The starting design was a nanobody against an LpdD-like chaperone-like domain-containing protein from Clostridia.

Target: METDNFWEIKKKLTFTEICVEVRRLGDDYHILVSGGECPHIGCTVLAIPRPSLDGSGKMSSTASVLNVTGHKDEEVCRYLAEKVSAGKKTTVVCTGGIHMDGITKEQIAEIVEAMRIIAGEIVDK

Starting nanobody: QVQLVESGGGLVQVGGSLRLSCVVSGSIGSNNYLGWYRQAPGKRREMVADINSKGEAEYAGSVKGRFTISRDNAKKTSYLQMNNVKPEDTGVYYCRLLDYNRYWGQGTQVTVSS

Numbering runs sequentially along each chain, without an antibody scheme. The binder's Tyr33 (CDR1) and Leu98 (CDR3) rested on target Met59 and Lys89, and its Asp50 and Glu58 (CDR2) formed salt bridges with that lysine. Binder Asn31, Asn52 and Lys54 hydrogen-bonded to the backbone of the target loop from Ser52 to Gly57, while Arg45 and Arg102 paired with target Asp27 and Asp28, respectively.

All structures and effects here were computed, and none was measured. Each candidate was built from the current lead, the best design up to that point, and compared with it. Swaps always refer to the binder.

## Candidate 1

Together, Tyr33Phe, Asn52Phe and Glu56Asp compromised predicted affinity. Tyr33 and Asn52 had hydrogen-bonded to the target backbone, which a phenylalanine side chain cannot do, while Glu56 in CDR2 only grazed target Ser56. No reliable pose emerged, and the swaps could not be judged separately.

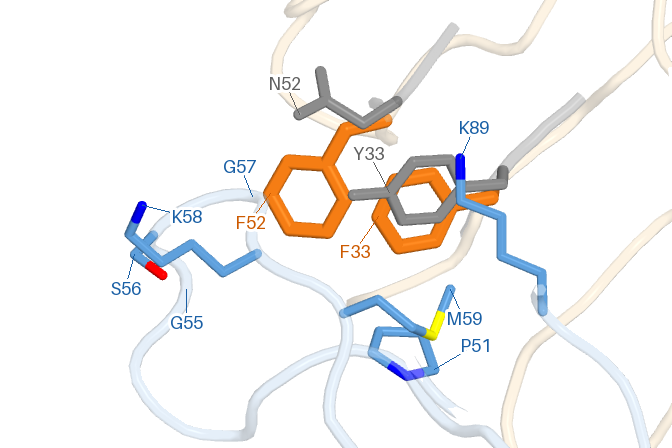
Tyr33Phe and Asn52Phe near target Gly57, Met59 and Lys89, with old side chains gray, new ones orange and target residues blue. These views use one predicted model apiece and draw its polar contacts as dashes; a bond that most other predictions lack is treated as absent in the text.

## Candidate 2

For this binder, Asp99Arg was predicted to be binding-neutral. Either side chain at this CDR3 position only brushed the target around Arg50 and Pro51, probably too lightly for charge to matter.

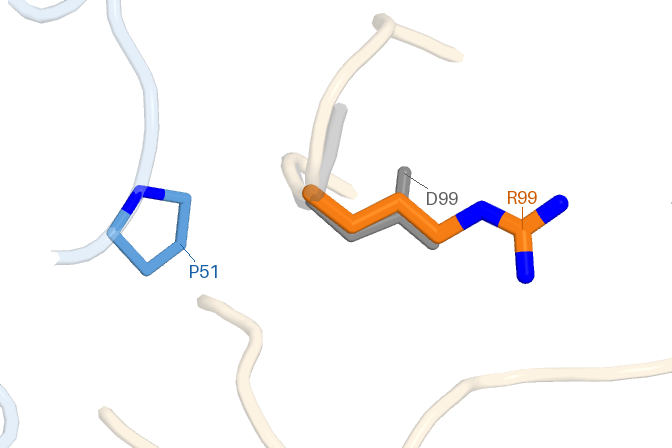
Asp99Arg beside target Pro51.

## Candidate 3

Asn52Phe alone modelled worse than the current lead. The asparagine had hydrogen-bonded to the backbone of target Gly57, and the variant could not be placed with confidence. A small polar group seemed to suit this loop better than a bulky ring.

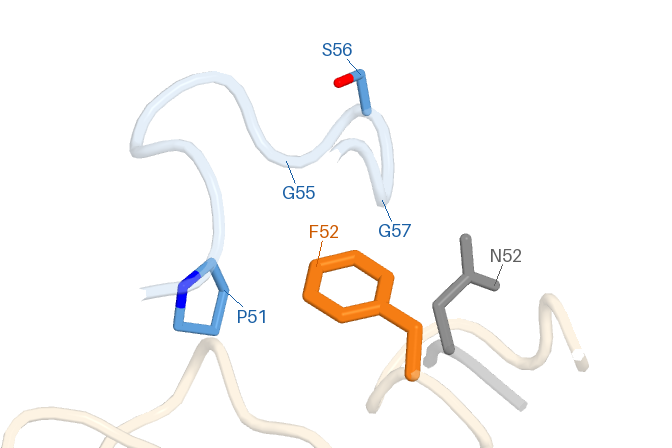
Asn52Phe beside target Gly55, Ser56 and Gly57.

## Candidate 4

In the Tyr33Trp variant, the predicted hold on the target was stronger. Tryptophan gave up the hydrogen bond to target Met59's backbone, but kept the one to Gly57 and still lay against Met59 and Lys89. Its broader ring may have covered them better. This became the current lead.

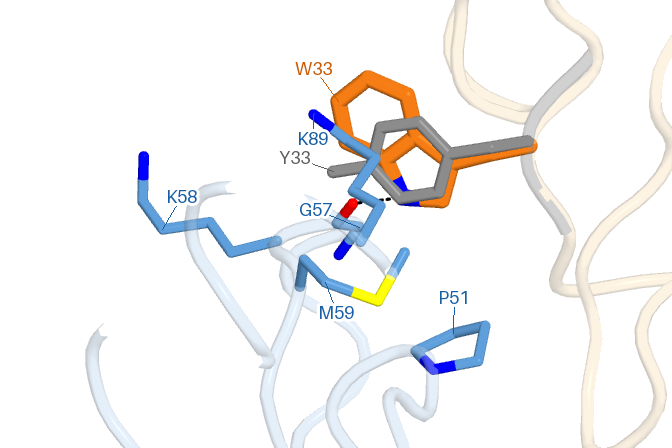
Tyr33Trp among target Pro51, Gly57, Met59 and Lys89.

## Candidate 5

Lys54Val spared predicted affinity. In the current lead, this CDR2 lysine only skimmed target Gly55 to Gly57, and valine skimmed Ser56, so there was apparently little to lose. Lysine stayed.

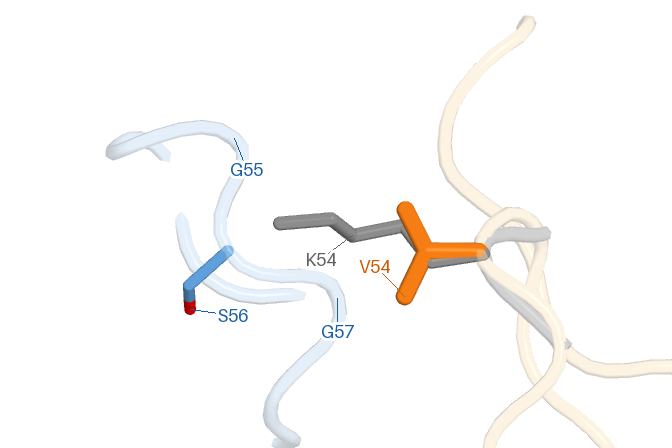
Lys54Val next to target Gly55, Ser56 and Gly57.

## Candidate 6

Asn32Val, in CDR1, was predicted to help binding and was carried forward. Asparagine had hardly reached target Pro51, and valine made no consistent contact. Neighbouring Trp33, however, gained packing against target Pro51 and Lys58, so valine may have acted indirectly by shaping the loop.

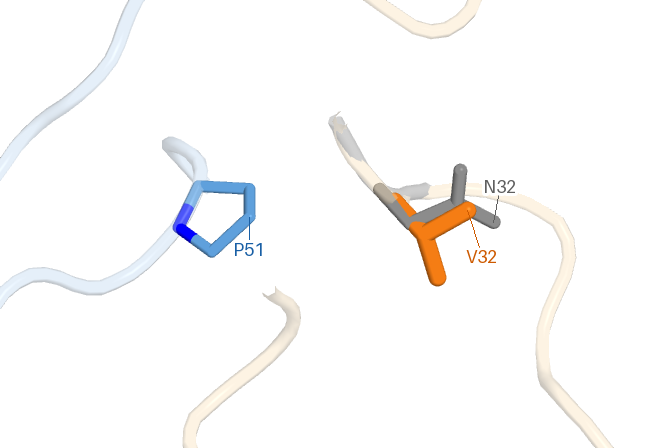
Asn32Val near target Pro51.

## Candidate 7

Asp50Val, Leu98Trp and Arg102Leu together modelled better than the current lead, and all were kept. Val50 still leaned on target Lys89, without the salt bridge. Trp98 retained leucine's contacts with target Pro49, Met59 and Lys89, added Pro51, and hydrogen-bonded to the Lys89 backbone. Position 102, in CDR3, traded polar bonds to target Asp28 and Thr90 for nonpolar contact with Ile48 and Pro49.

Binder Tyr100 also gained a backbone hydrogen bond to target Arg50, while Arg96 lost its bond to target Lys89 and Asn52 its packing on target Gly57. Hydrophobic coverage plausibly outweighed the losses, though no single swap could be credited from this result.

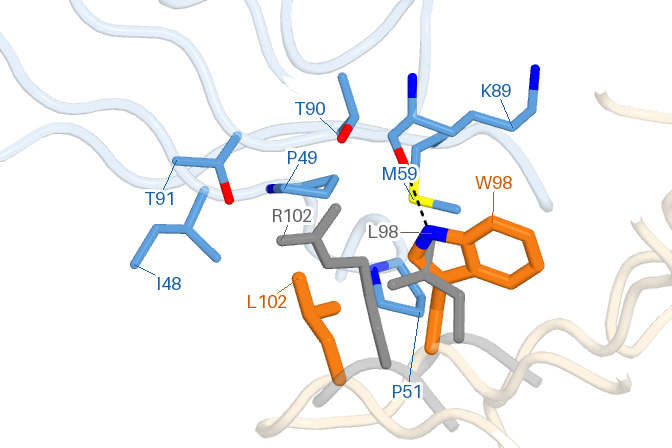
Leu98Trp and Arg102Leu against target Ile48, Pro49, Pro51, Met59 and Lys89.

## Candidate 8

In the Val50Asp variant, the modelled hold was far weaker, even though the salt bridge to target Lys89 returned. Valine therefore mattered in this background. Burying a carboxylate means stripping away its water, and that may have cost more than the ion pair repaid.

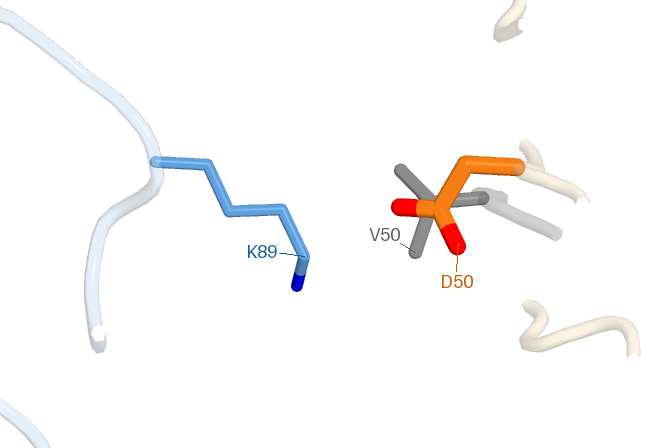
Val50Asp beside target Lys89.

## Candidate 9

The CDR3 swaps Arg96Glu, Tyr100Lys and Leu102Phe severely compromised predicted affinity. Arg96 had lain just within reach of target Lys89, Tyr100 had bonded through its backbone to target Arg50, and Leu102 had covered target Ile48 and Pro49. With no dependable pose, the cause remained unclear.

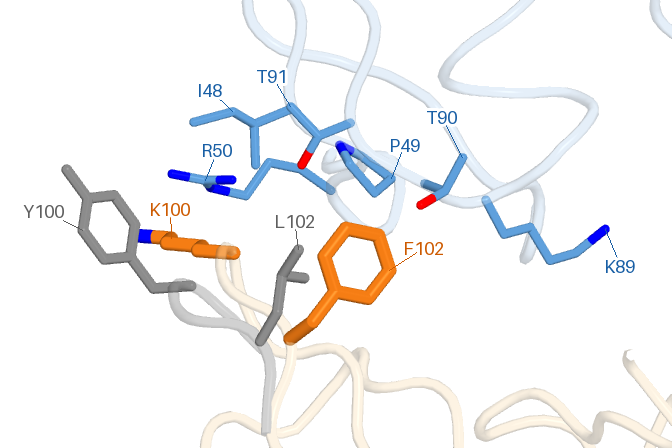
Leu102Phe and Tyr100Lys, overlaid on the current lead's pose, near target Ile48, Pro49 and Arg50.

## Candidate 10

Val50Ile was binding-neutral in the prediction. Isoleucine sat against target Lys89 as valine had, and binder Trp33 picked up contact with target Gly57. Either branched hydrophobe seemed to suit the lysine's hydrocarbon stem. Valine stayed.

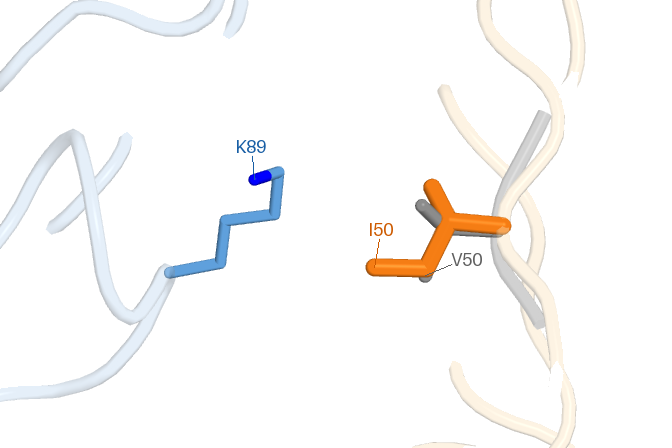
Val50Ile beside target Lys89.

## Candidate 11

Asn31Phe came out level with the current lead in modelling. A hydrogen bond to target Ser52's backbone gave way to packing on Leu53 and Gly55, and binder Asn52 and Trp104 gained contacts with target Gly57 and Asp27, respectively. The exchange apparently balanced out, and asparagine stayed.

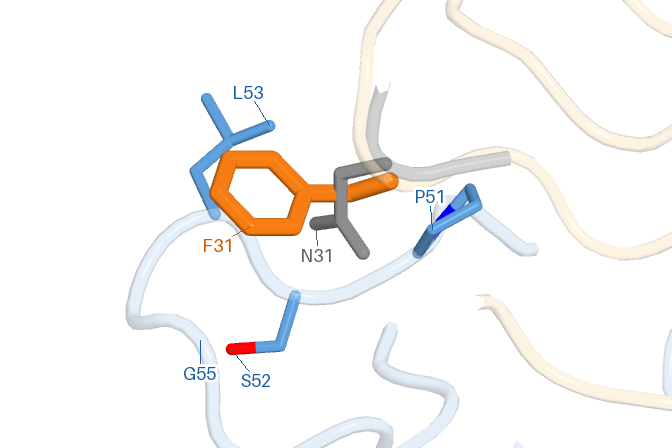
Asn31Phe along target Ser52, Leu53 and Gly55.

## Candidate 12

With Trp33Tyr, Trp98Leu and Leu102Arg, the predicted hold was much weaker. Tyr33 kept the tryptophan's packing and added backbone hydrogen bonds. Leu98, though, lost target Pro51 and Lys89, and Arg102 left target Ile48 and Pro49 for Asp28, Thr90 and Thr91. The added polar bonds did not appear to replace the lost nonpolar contact.

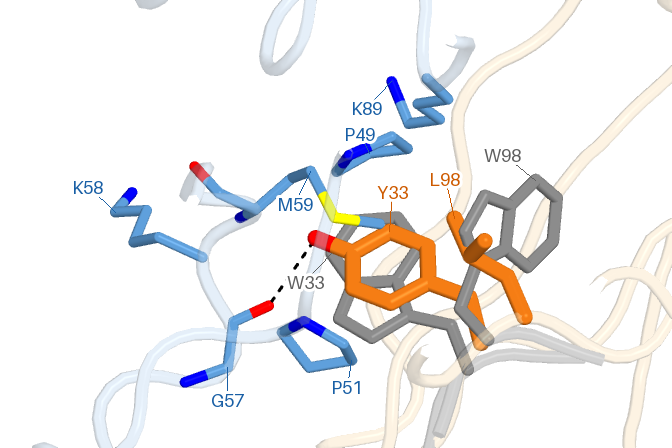
Trp33Tyr and Trp98Leu around target Pro49, Pro51, Met59 and Lys89.

## Candidate 13

Trp33Gln sharply reduced predicted affinity and left no trustworthy pose. Tryptophan had spanned target Pro51, Lys58, Met59 and Lys89. Glutamine can hydrogen-bond, but it probably lacked the flat face needed to cover that surface.

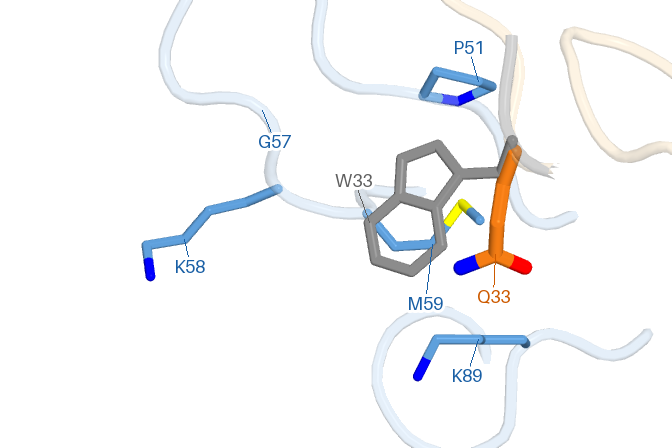
Trp33Gln, overlaid on the current lead's pose, near target Pro51, Lys58, Met59 and Lys89.

## Candidate 14

For this binder, Trp33Tyr alone was expected to be binding-neutral. Tyrosine covered the same target residues, plus Gly57, and bonded to the Gly57 and Met59 backbone. Tryptophan stayed, but its earlier advantage evidently depended on the background. This also suggested that candidate 12 had suffered from its CDR3 swaps.

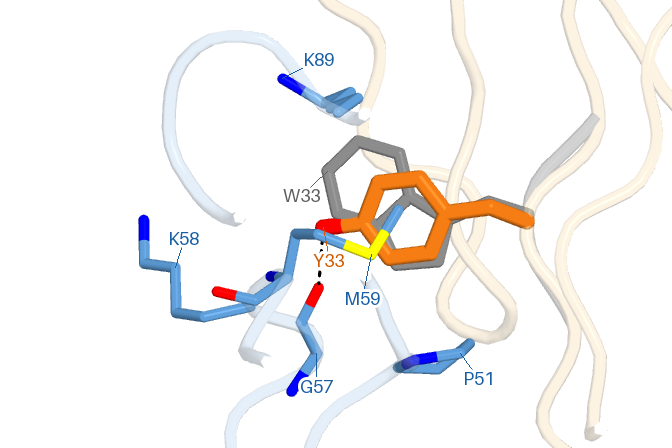
Trp33Tyr among target Pro51, Gly57, Lys58, Met59 and Lys89.

## Candidate 15

Trp98Tyr modelled far worse than the current lead. Tyrosine touched the same target residues and kept the hydrogen bond to the Lys89 backbone, although framework Arg44 lost its bond to target Asp4. These contacts hardly explained so large a drop. Tryptophan's larger ring may simply have filled the site better.

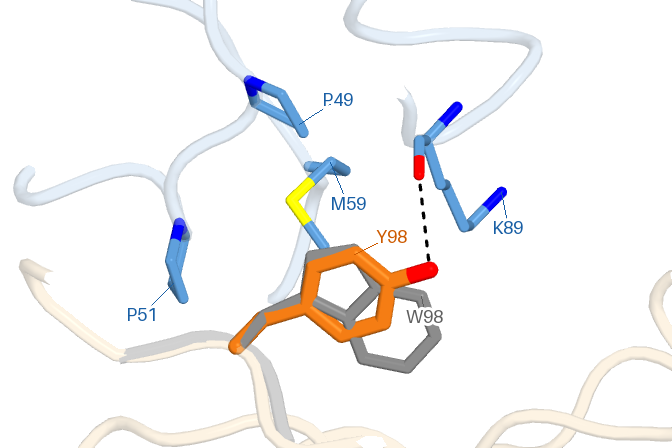
Trp98Tyr among target Pro49, Pro51, Met59 and Lys89.

## Candidate 16

In the variant with Val32Ile, Asn52Tyr and Tyr100Asp, the computed hold was far weaker. Val32 had only grazed target Pro51, while Asn52 and Tyr100 had bonded to target Gly57 and Arg50. No convincing pose remained. A ring at position 52 was again a suspect, but the other swaps could have contributed.

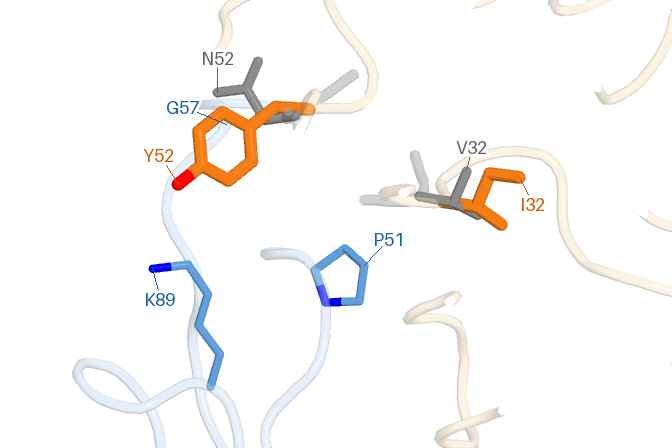
Asn52Tyr and Val32Ile near target Pro51, Gly57 and Lys89.

## Candidate 17

Leu102Phe alone compromised predicted affinity. Phenylalanine still met target Ile48 and Pro49, and binder Arg96 regained its bond to target Lys89. However, Tyr100 lost its backbone bond to target Arg50, and Arg44 its bond to target Asp4. The bulkier ring may have nudged the nanobody out of position.

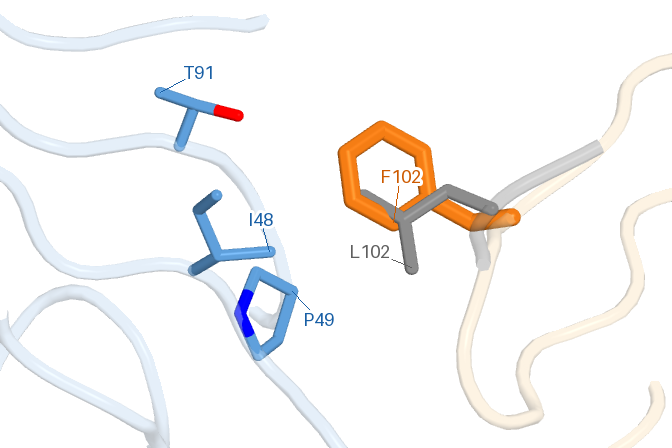
Leu102Phe beside target Ile48, Pro49 and Thr91.

## Candidate 18

Val32Asp, Tyr100Trp and Leu102Ser were predicted to hinder binding greatly, and the pose became uncertain. They put a charge beside binder Trp33, enlarged the residue next to target Arg50, and removed the leucine covering target Ile48 and Pro49. Any of these could have been responsible.

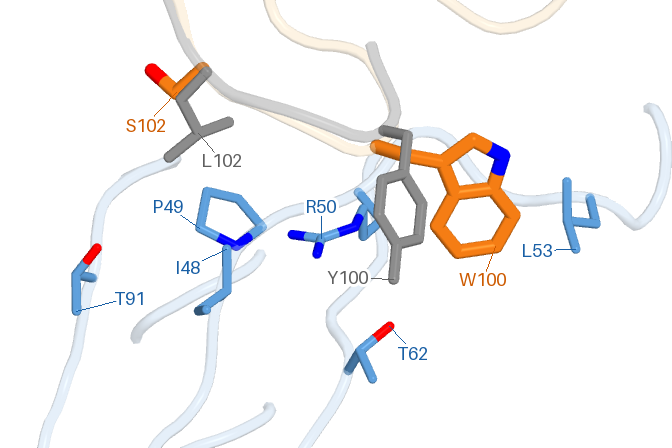
Tyr100Trp and Leu102Ser, overlaid on the current lead's pose, near target Ile48, Pro49 and Arg50.

## The resulting design

Candidate 7 was the best overall, carrying Asn32Val, Tyr33Trp, Asp50Val, Leu98Trp and Arg102Leu. Its predicted binding was far better than the starting design's, though the modelled interface was only moderately confident.

Final nanobody: QVQLVESGGGLVQVGGSLRLSCVVSGSIGSNVWLGWYRQAPGKRREMVAVINSKGEAEYAGSVKGRFTISRDNAKKTSYLQMNNVKPEDTGVYYCRLWDYNLYWGQGTQVTVSS

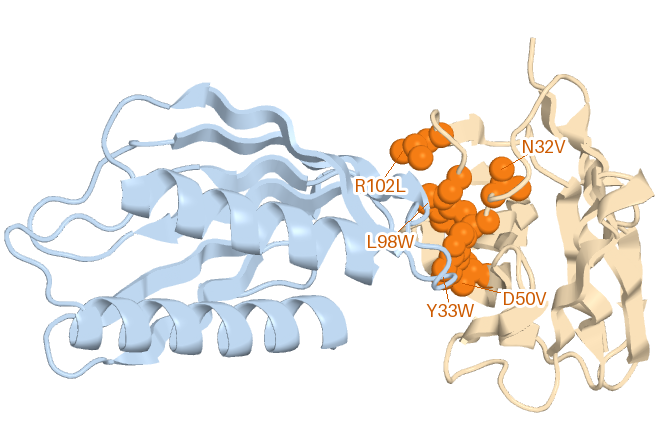
The whole final complex, with the target pale blue, the binder pale orange and side chains that differ from the start shown as orange spheres.

## What this target wants

The predictions favored covering the largely nonpolar surface formed by target Ile48, Pro49, Pro51, Met59 and the stem of Lys89. On the binder, that meant tryptophan at 98, tryptophan or tyrosine at 33, valine or isoleucine at 50, and leucine at 102. Valine at 32 seemed to help indirectly, and asparagine at 52 suited the target's Gly57 backbone. The salt bridges from binder Arg45 and Glu58 persisted but were never tested, while positions 31, 54 and 99 tolerated the swaps tried there.

The predictions disfavored aspartate at binder position 50 despite its salt bridge, glutamine at 33, tyrosine at 98, and phenylalanine at 52 or 102. Across the central patch, they preferred well-fitted hydrophobic side chains to extra ion pairs.